The target was a DUF6916 domain-containing protein from Alphaproteobacteria: MLLLKPEDFEAWVGKQVRVATIPHAVEVTLVEVKRANYVHDLRDPFSLFFESPLGVSLIDGNYEFDCGKGGPHVIAITQLKPQGDRRVYQAVFN

The starting binder was a nanobody (VHH) of 114 residues: QVQLQESGGGLVQAGGSLRLSCAASGSDSRITVFGWYRQAPGKQREFVAISVDGYTNIAGSVKGRFTISRDNAKNTVYLQMNSLEPEDTAVYYCNVALKGKNYWGQGTQVTVSA

This is the structural model for those sequences.
């Protein structure tokens, strides 16, 4: 059983990531690996944040992302409110 | 085309438990990715749990209380929900990802009363 850790994704920060979608794959950018604050958490949870231009949109769901050690990985994402001219997506890991 | 049948929702008092089930049918391919999302009234849909062959992930707000499991022979995913709180009230949606496409059930209502 593979347990994904924030360290497995750090090398991909700032890089474009291929996401397997229909009919064609799309690319998003991994912009942040955010670890939990130690004073609020006895576990090691983290989030990945991805961005895309407005012309690229991933609806909520599960997709293969070509990032992270030992990838590709199936990652569940939720689209957040856009920030300016960018769409933002979050994946939480606990 | 994948079809999803959810069951197990209902009304429960805070502190109680429910088990949701979702049976998938209509796929010629083996289903390896099952998930649960939920949406409370007036809120954005949020991730709850995912099961990928041998790997699971769960939202922090429900970790320690909810458990995802699956029965591959039945193409069925489960969500065991313990220590339910009123904040868990939502429509719970089953999800299957297959060949780059996501399929969604119609949802099952879970209502947790104080």
């Amino acid at each position: 059983m593979l347990l994904l850790k924030p360290e497995d994704f750090e090398a991909w920060v700032g890089k474009q990531v291929r996401v397997a979608t229909i009919p064609h794959a799309v690319e998003v950018t991994l912009v942040e690996v955010k670890r939990a604050n130690y004073v609020h958490d006895l576990r090691d949870p983290f989030s990945l944040f991805f961005e895309s231009p407005l012309g690229v949109s991933l609806i909520d769901g599960n997709y293969e992302f070509d990032c992270g050690k030992g990838g590709p990985h199936v990652i569940a994402i939720t689209q957040l409110k856009p920030q300016g001219d960018r769409r933002v997506y979050q994946a939480v890991f606990n | 085309q994948v079809q999803l049948q959810e069951s197990g929702g209902g009304l429960v008092q805070a502190g109680g438990s429910l088990r949701l089930s979702c049976a998938a049918s209509g796929s010629d391919s083996r289903i390896t990715v099952f998930g649960w999302y939920r949406q409370a009234p007036g809120k954005q849909r949020e991730f709850v749990a995912i099961s990928v062959d041998g790997y699971t992930n769960i939202a922090g707000s429900v970790k320690g209380r909810f458990t995802i499991s699956r029965d591959n022979a039945k193409n069925t995913v489960y969500l065991q929900m313990n220590s339910l709180e009123p904040e868990d009230t939502a429509v719970y949606y089953c999800n299957v990802a297959l060949k780059g496409k996501n399929y969604w059930g119609q949802g099952t209502q879970v209502t947790v009363s104080a």

The site centered on the target's strand residues G61 to E64, V74 to Q79, V92 and F93, bordered by loops and both ends of the chain. The nanobody met it with its three variable loops, CDR1 to CDR3, and with framework residues such as Y37, Q44 and F47. Numbering runs sequentially along each chain and follows no antibody scheme. Every structure and binding outcome here was computed, and none was measured. Each variant added a substitution to the reference, meaning the best design so far, and was compared with it.

N102Y, in the nanobody's CDR3, was predicted to diminish binding sharply. The asparagine had rested against target G61 and hydrogen bonded to the backbone of target N62. With tyrosine, the model found no convincing way to dock the two proteins. A bulky ring probably could not reproduce that short polar link.

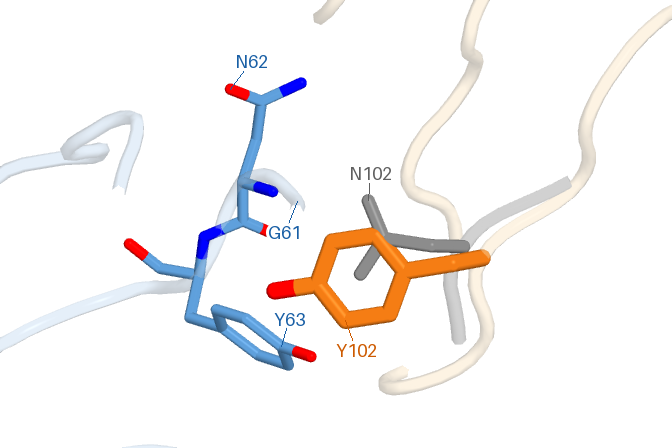
N102Y laid onto the earlier design's pose near G61, N62 and Y63, with the old side chain gray, the new one orange and target residues blue. Dashes in these pictures mark polar contacts in a single prediction; the text follows the consensus of the predictions, so the two can differ.

N102G also made the nanobody far less likely to bind, by the model, and again left no reliable pose. Glycine cannot crowd its neighbors, so bulk alone could not explain both results. Both variants lacked the amide that had reached the target's backbone.

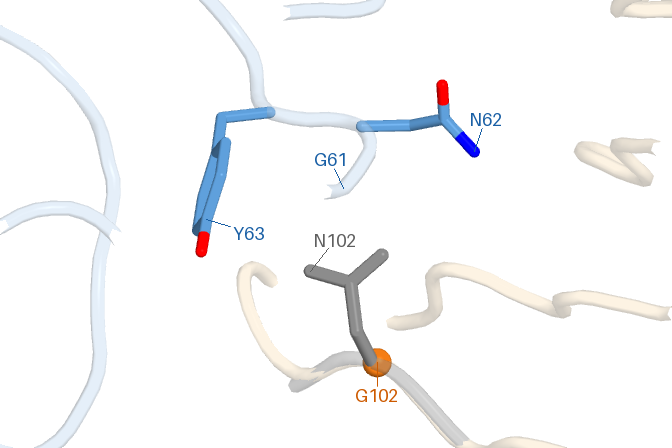
N102G laid onto the earlier design's pose, beside target G61, N62 and Y63.

In CDR2, V52A was predicted to destabilize the complex severely. The valine had leaned on target V74, and with alanine the nanobody could not be placed with confidence. A lone methyl group was presumably too short to cover that hydrophobic neighbor.

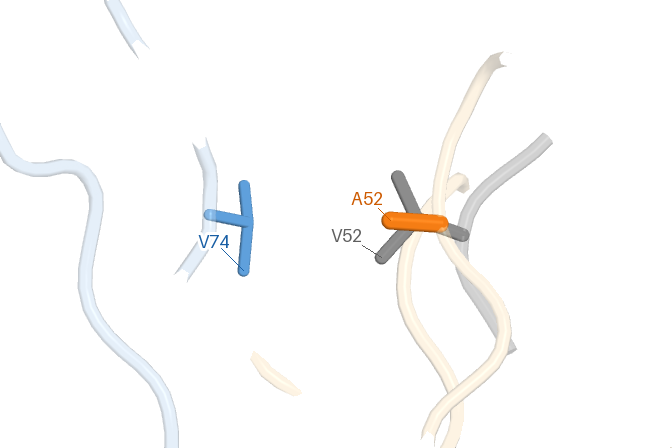
The V52A substitution next to target V74.

G54D, also in CDR2, was predicted to boost binding greatly. Glycine had only grazed target M1 and L2, whereas the aspartate lay against L2 and formed a hydrogen bond with it, backbone to backbone. Nanobody Y55 gained contact with L2 too, as did W104 with target D60. Since the new bond used the main chain, the benefit may have come from settling a flexible turn more than from adding charge. This variant became the reference.

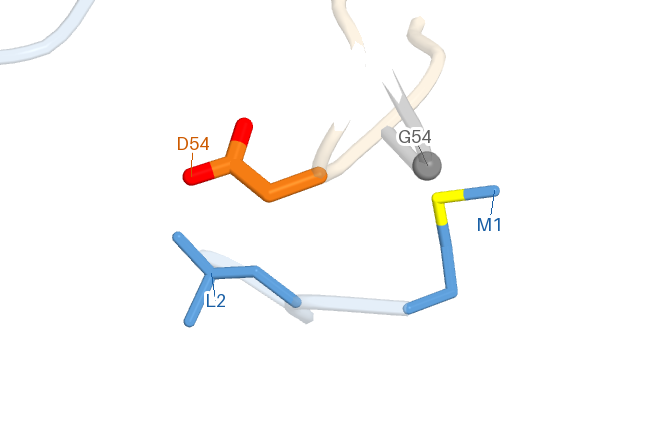
G54D beside target M1 and L2.

Further along CDR2, A59Y was predicted to impair binding badly. The alanine had sat just within reach of target V92 and N94. Tyrosine found target F93, but nanobody F47 lost its contact with V92, and D54 lost its hold on L2. Making room for the ring apparently shifted the surrounding interface.

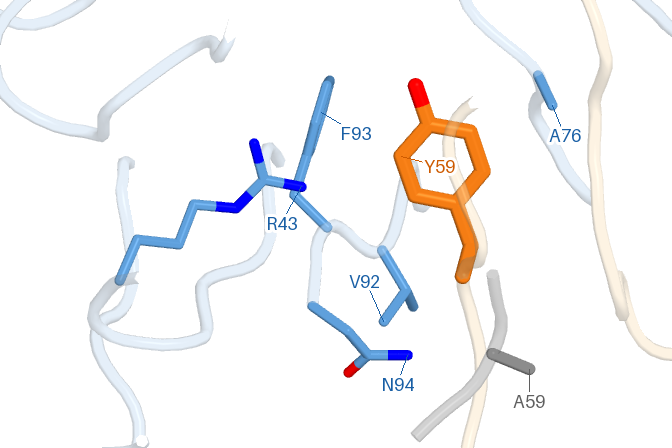
A59Y among target R43, A76, V92, F93 and N94.

G100L, in CDR3, left predicted binding essentially unchanged. Glycine had skimmed target A20, T21, I22 and Y63. Leucine settled against A20, T21 and I22, and nanobody R45 added a packing contact with target D60. The contacts did not explain why this brought no gain, and the reference kept its glycine.

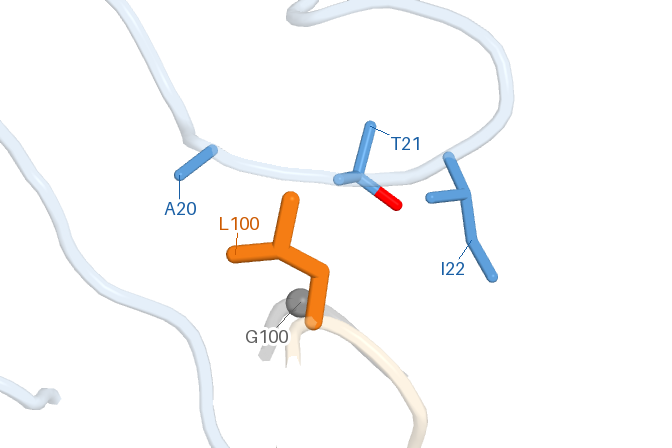
G100L facing target A20, T21 and I22.

With N57S in CDR2, the model judged the nanobody much less likely to bind. The asparagine had hydrogen bonded to the backbone of target V92 and N94 while touching F93. The serine variant had no dependable pose. An amide can both donate and accept hydrogen bonds through separate atoms, and serine's shorter hydroxyl probably could not span the same partners.

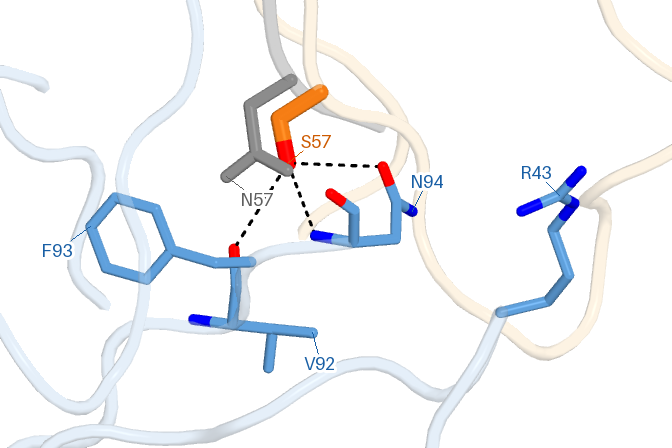
N57S near target R43, V92, F93 and N94.

A97L, in CDR3, was predicted to improve binding. Alanine had contacted only target N62, while leucine extended to Y63 and V74 as well, although nanobody V33 gave up its contact with N62. The longer nonpolar side chain seemed to fill space between the target's strands. It joined G54D in the reference.

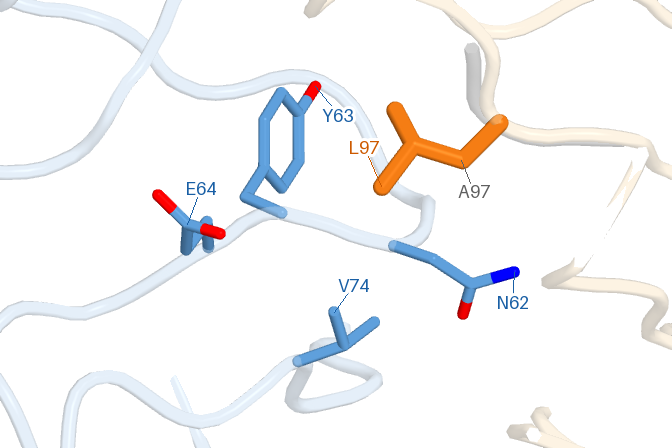
A97L with target N62, Y63, E64 and V74.

Back in CDR2, Y55M was predicted to diminish binding. In the reference, the tyrosine lay against target L2 and L4 and hydrogen bonded to the backbone of V74. Methionine contacted target M1 instead, and neighboring D54 let go of L2. A flexible chain with no hydroxyl was probably a poor stand-in for a ring that linked two parts of the site.

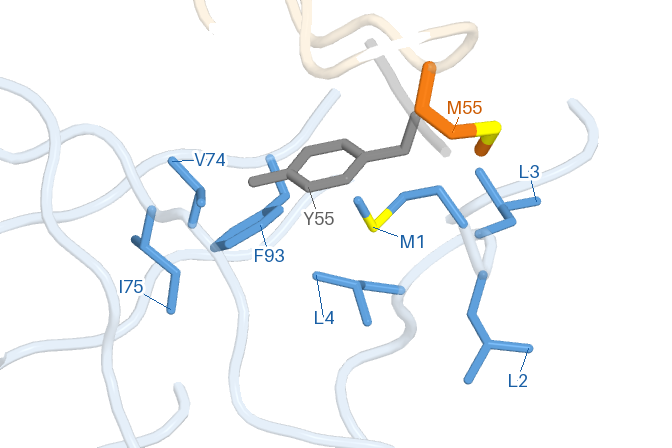
Y55M amid target M1 to L4, V74, I75 and F93.

Next door, T56Q made binding less likely, by the model. Threonine had made only glancing contact with target M1 and R43, and glutamine pressed more closely on M1. That added contact offered no explanation for the decline.

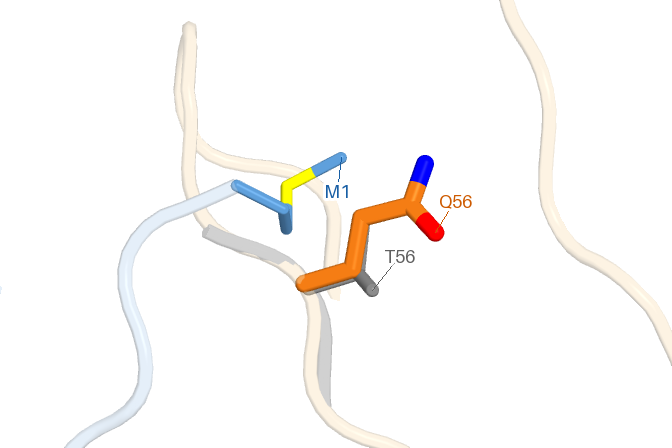
T56Q alongside target M1.

T56V was likewise predicted to impair binding, with valine merely brushing target M1. Valine has nearly the shape of threonine, and both replacements lacked its hydroxyl. That group may have supported the nanobody's own loop or faced water, though the target contacts could not settle the matter.

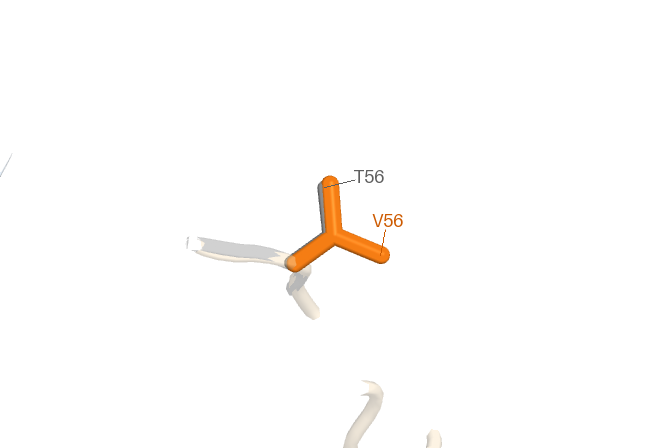
T56V, with no target residue close enough to be drawn.

N102D, in CDR3, was predicted to destabilize the complex heavily, and no credible pose emerged. Aspartate matches asparagine in size but carries a negative charge and has no side-chain hydrogen bond donor. Together with the tyrosine and glycine results, this suggested that the amide itself was needed beside target G61 and the N62 backbone.

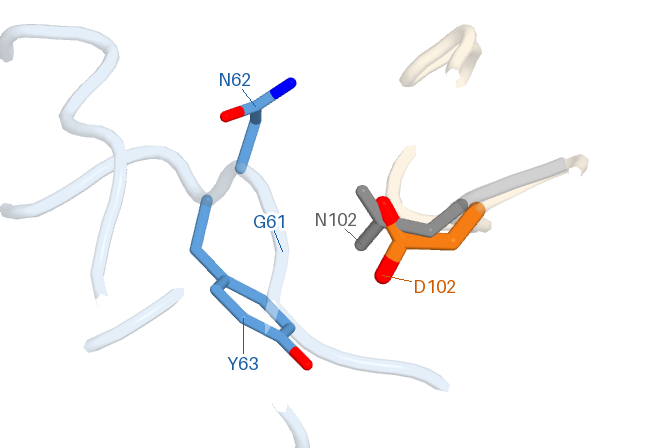
N102D laid onto the earlier design's pose, next to target G61, N62 and Y63.

I58Y, in CDR2, was predicted to stabilize the complex. Both isoleucine and tyrosine hydrogen bonded to target N94 through their own backbone, so the contacts did not reveal the source of the gain. The tyrosine was carried forward with G54D and A97L.

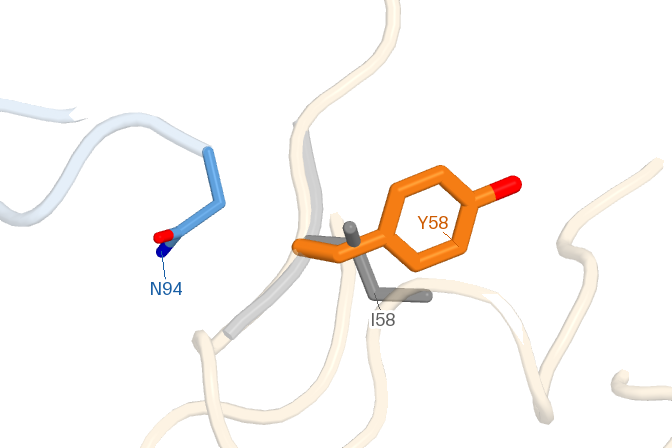
I58Y near target N94.

In CDR3, L97Y was predicted to diminish binding. Tyrosine kept leucine's contacts with target N62, Y63 and V74, added E64, and hydrogen bonded to the backbone of A20 and E64. The richer set of contacts did not account for the result. Perhaps the space suited something larger than alanine but accommodated a rigid, polar-tipped ring less comfortably than leucine.

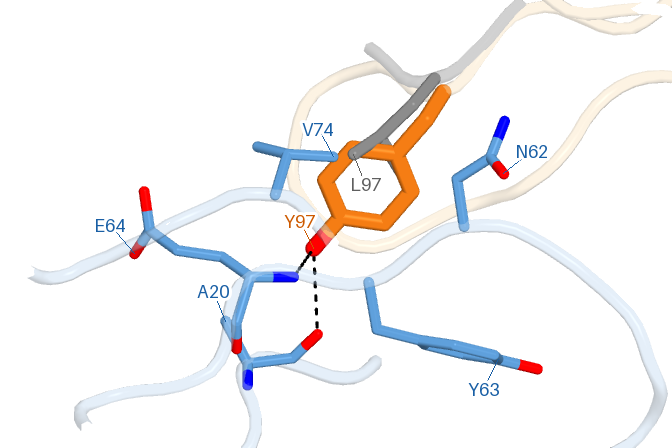
L97Y among target A20, N62, Y63, E64 and V74.

The CDR2 substitution N57Y was predicted to impair binding severely. Tyrosine touched target L4, R43, F93 and N94 and hydrogen bonded to the L4 backbone, but gave up asparagine's bonds to V92 and N94. Nanobody V33, Y37 and Y58 picked up contacts, while D54 and Y55 both lost target L2. As with serine, the likely problem was losing an amide of the right reach, here compounded by a displaced loop.

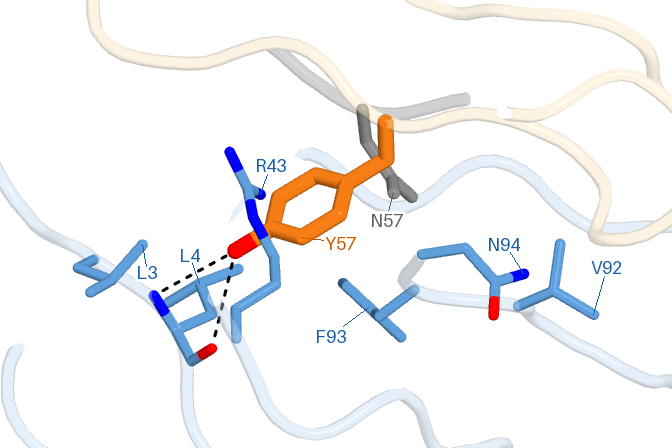
N57Y surrounded by target L3, L4, R43, V92, F93 and N94.

G35L, at the end of CDR1, left the nanobody far less likely to bind, by the model. Glycine had just brushed target N62, and the leucine variant could not be docked with any certainty. The absence of a side chain probably allowed the two surfaces to approach closely.

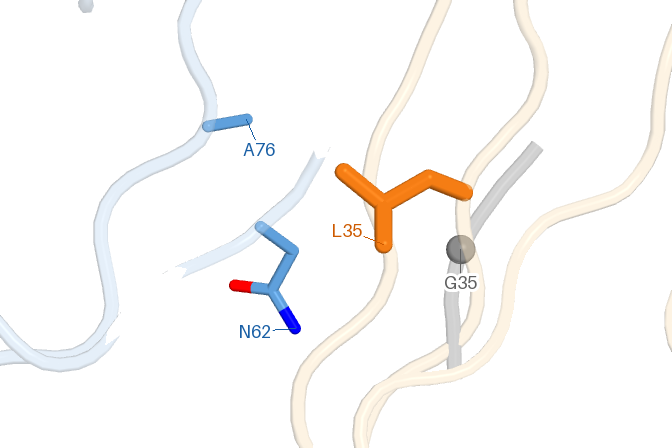
G35L opposite target N62 and A76.

I50L, in CDR2, made little difference to predicted binding. Isoleucine had contacted target N62, and leucine kept that contact while also reaching V74. The position seemed to tolerate either of these similarly sized hydrophobic residues, and isoleucine stayed in the reference.

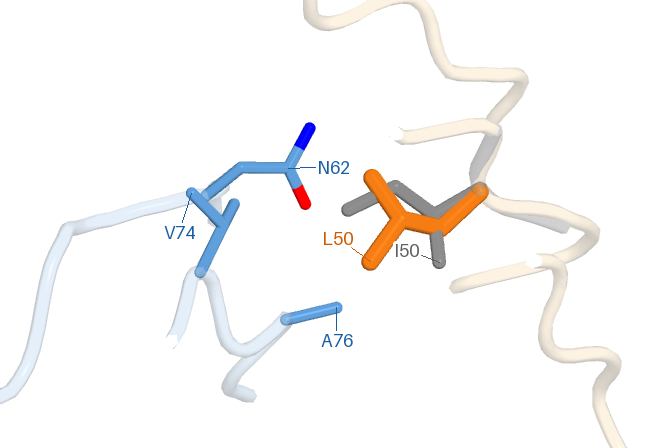
I50L near target N62, V74 and A76.

V52T, in the same loop, was predicted to boost binding. Threonine rested on target V74 as valine had, while nanobody Y37 gained contact with target T78, and Y55 with F93. Given the alanine result, a branched side chain of this size seemed important. The hydroxyl showed no hydrogen bond to the target, so its benefit may have been indirect. This variant became the reference.

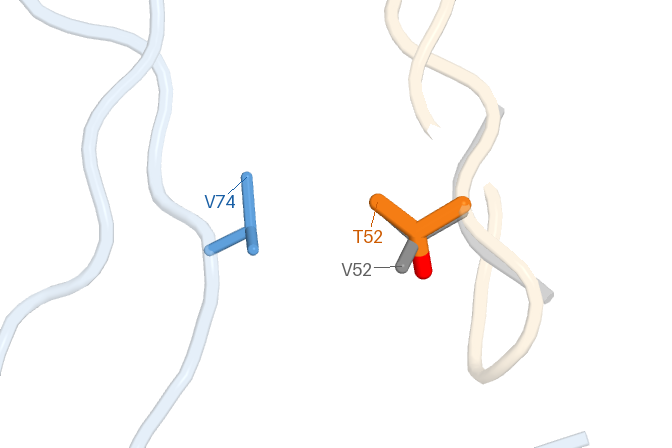
V52T against target V74.

The best design overall carried V52T/G54D/I58Y/A97L. It had a confidently modelled interface and was predicted to bind far better than the starting nanobody. Its sequence was: QVQLQESGGGLVQAGGSLRLSCAASGSDSRITVFGWYRQAPGKQREFVAISTDDYTNYAGSVKGRFTISRDNAKNTVYLQMNSLEPEDTAVYYCNVLLKGKNYWGQGTQVTVSA

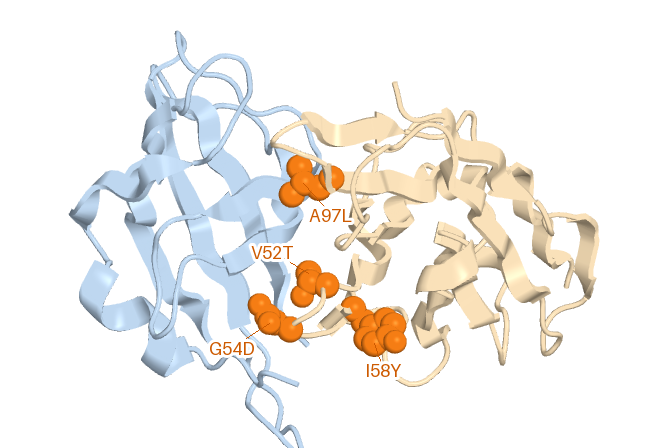
The whole final complex, with the target pale blue, the binder pale orange and side chains that differ from the start shown as orange spheres.

For this target, the predictions favored a binder that hydrogen bonds to exposed backbone. Nanobody N102 met the backbone of target N62, and N57 met that of V92 and N94, with every replacement tried at either position faring far worse. Aspartate was favored at nanobody position 54, where the main chain bonded to target L2, and tyrosine at 55, which bridged L2, L4, F93 and the V74 backbone. Framework Y37, Q44 and K63 made further bonds to the target's backbone, F47 covered target A76 and V92, and CDR3's N95 bonded to target N62, though these positions were never varied.

Around target N62, Y63 and V74, the predictions favored closely fitted, medium-sized side chains on the nanobody: leucine at 97, threonine at 52, and isoleucine or leucine at 50. They also preferred threonine at 56 and tyrosine at 58, for reasons the contacts left open. They argued against bulk at nanobody positions 35 and 59, a tyrosine at 97, trimming 52 to alanine, and changes that pulled CDR2 away from target L2. Extra contact alone was a poor guide, especially when it came at the cost of an existing hydrogen bond to the target's backbone.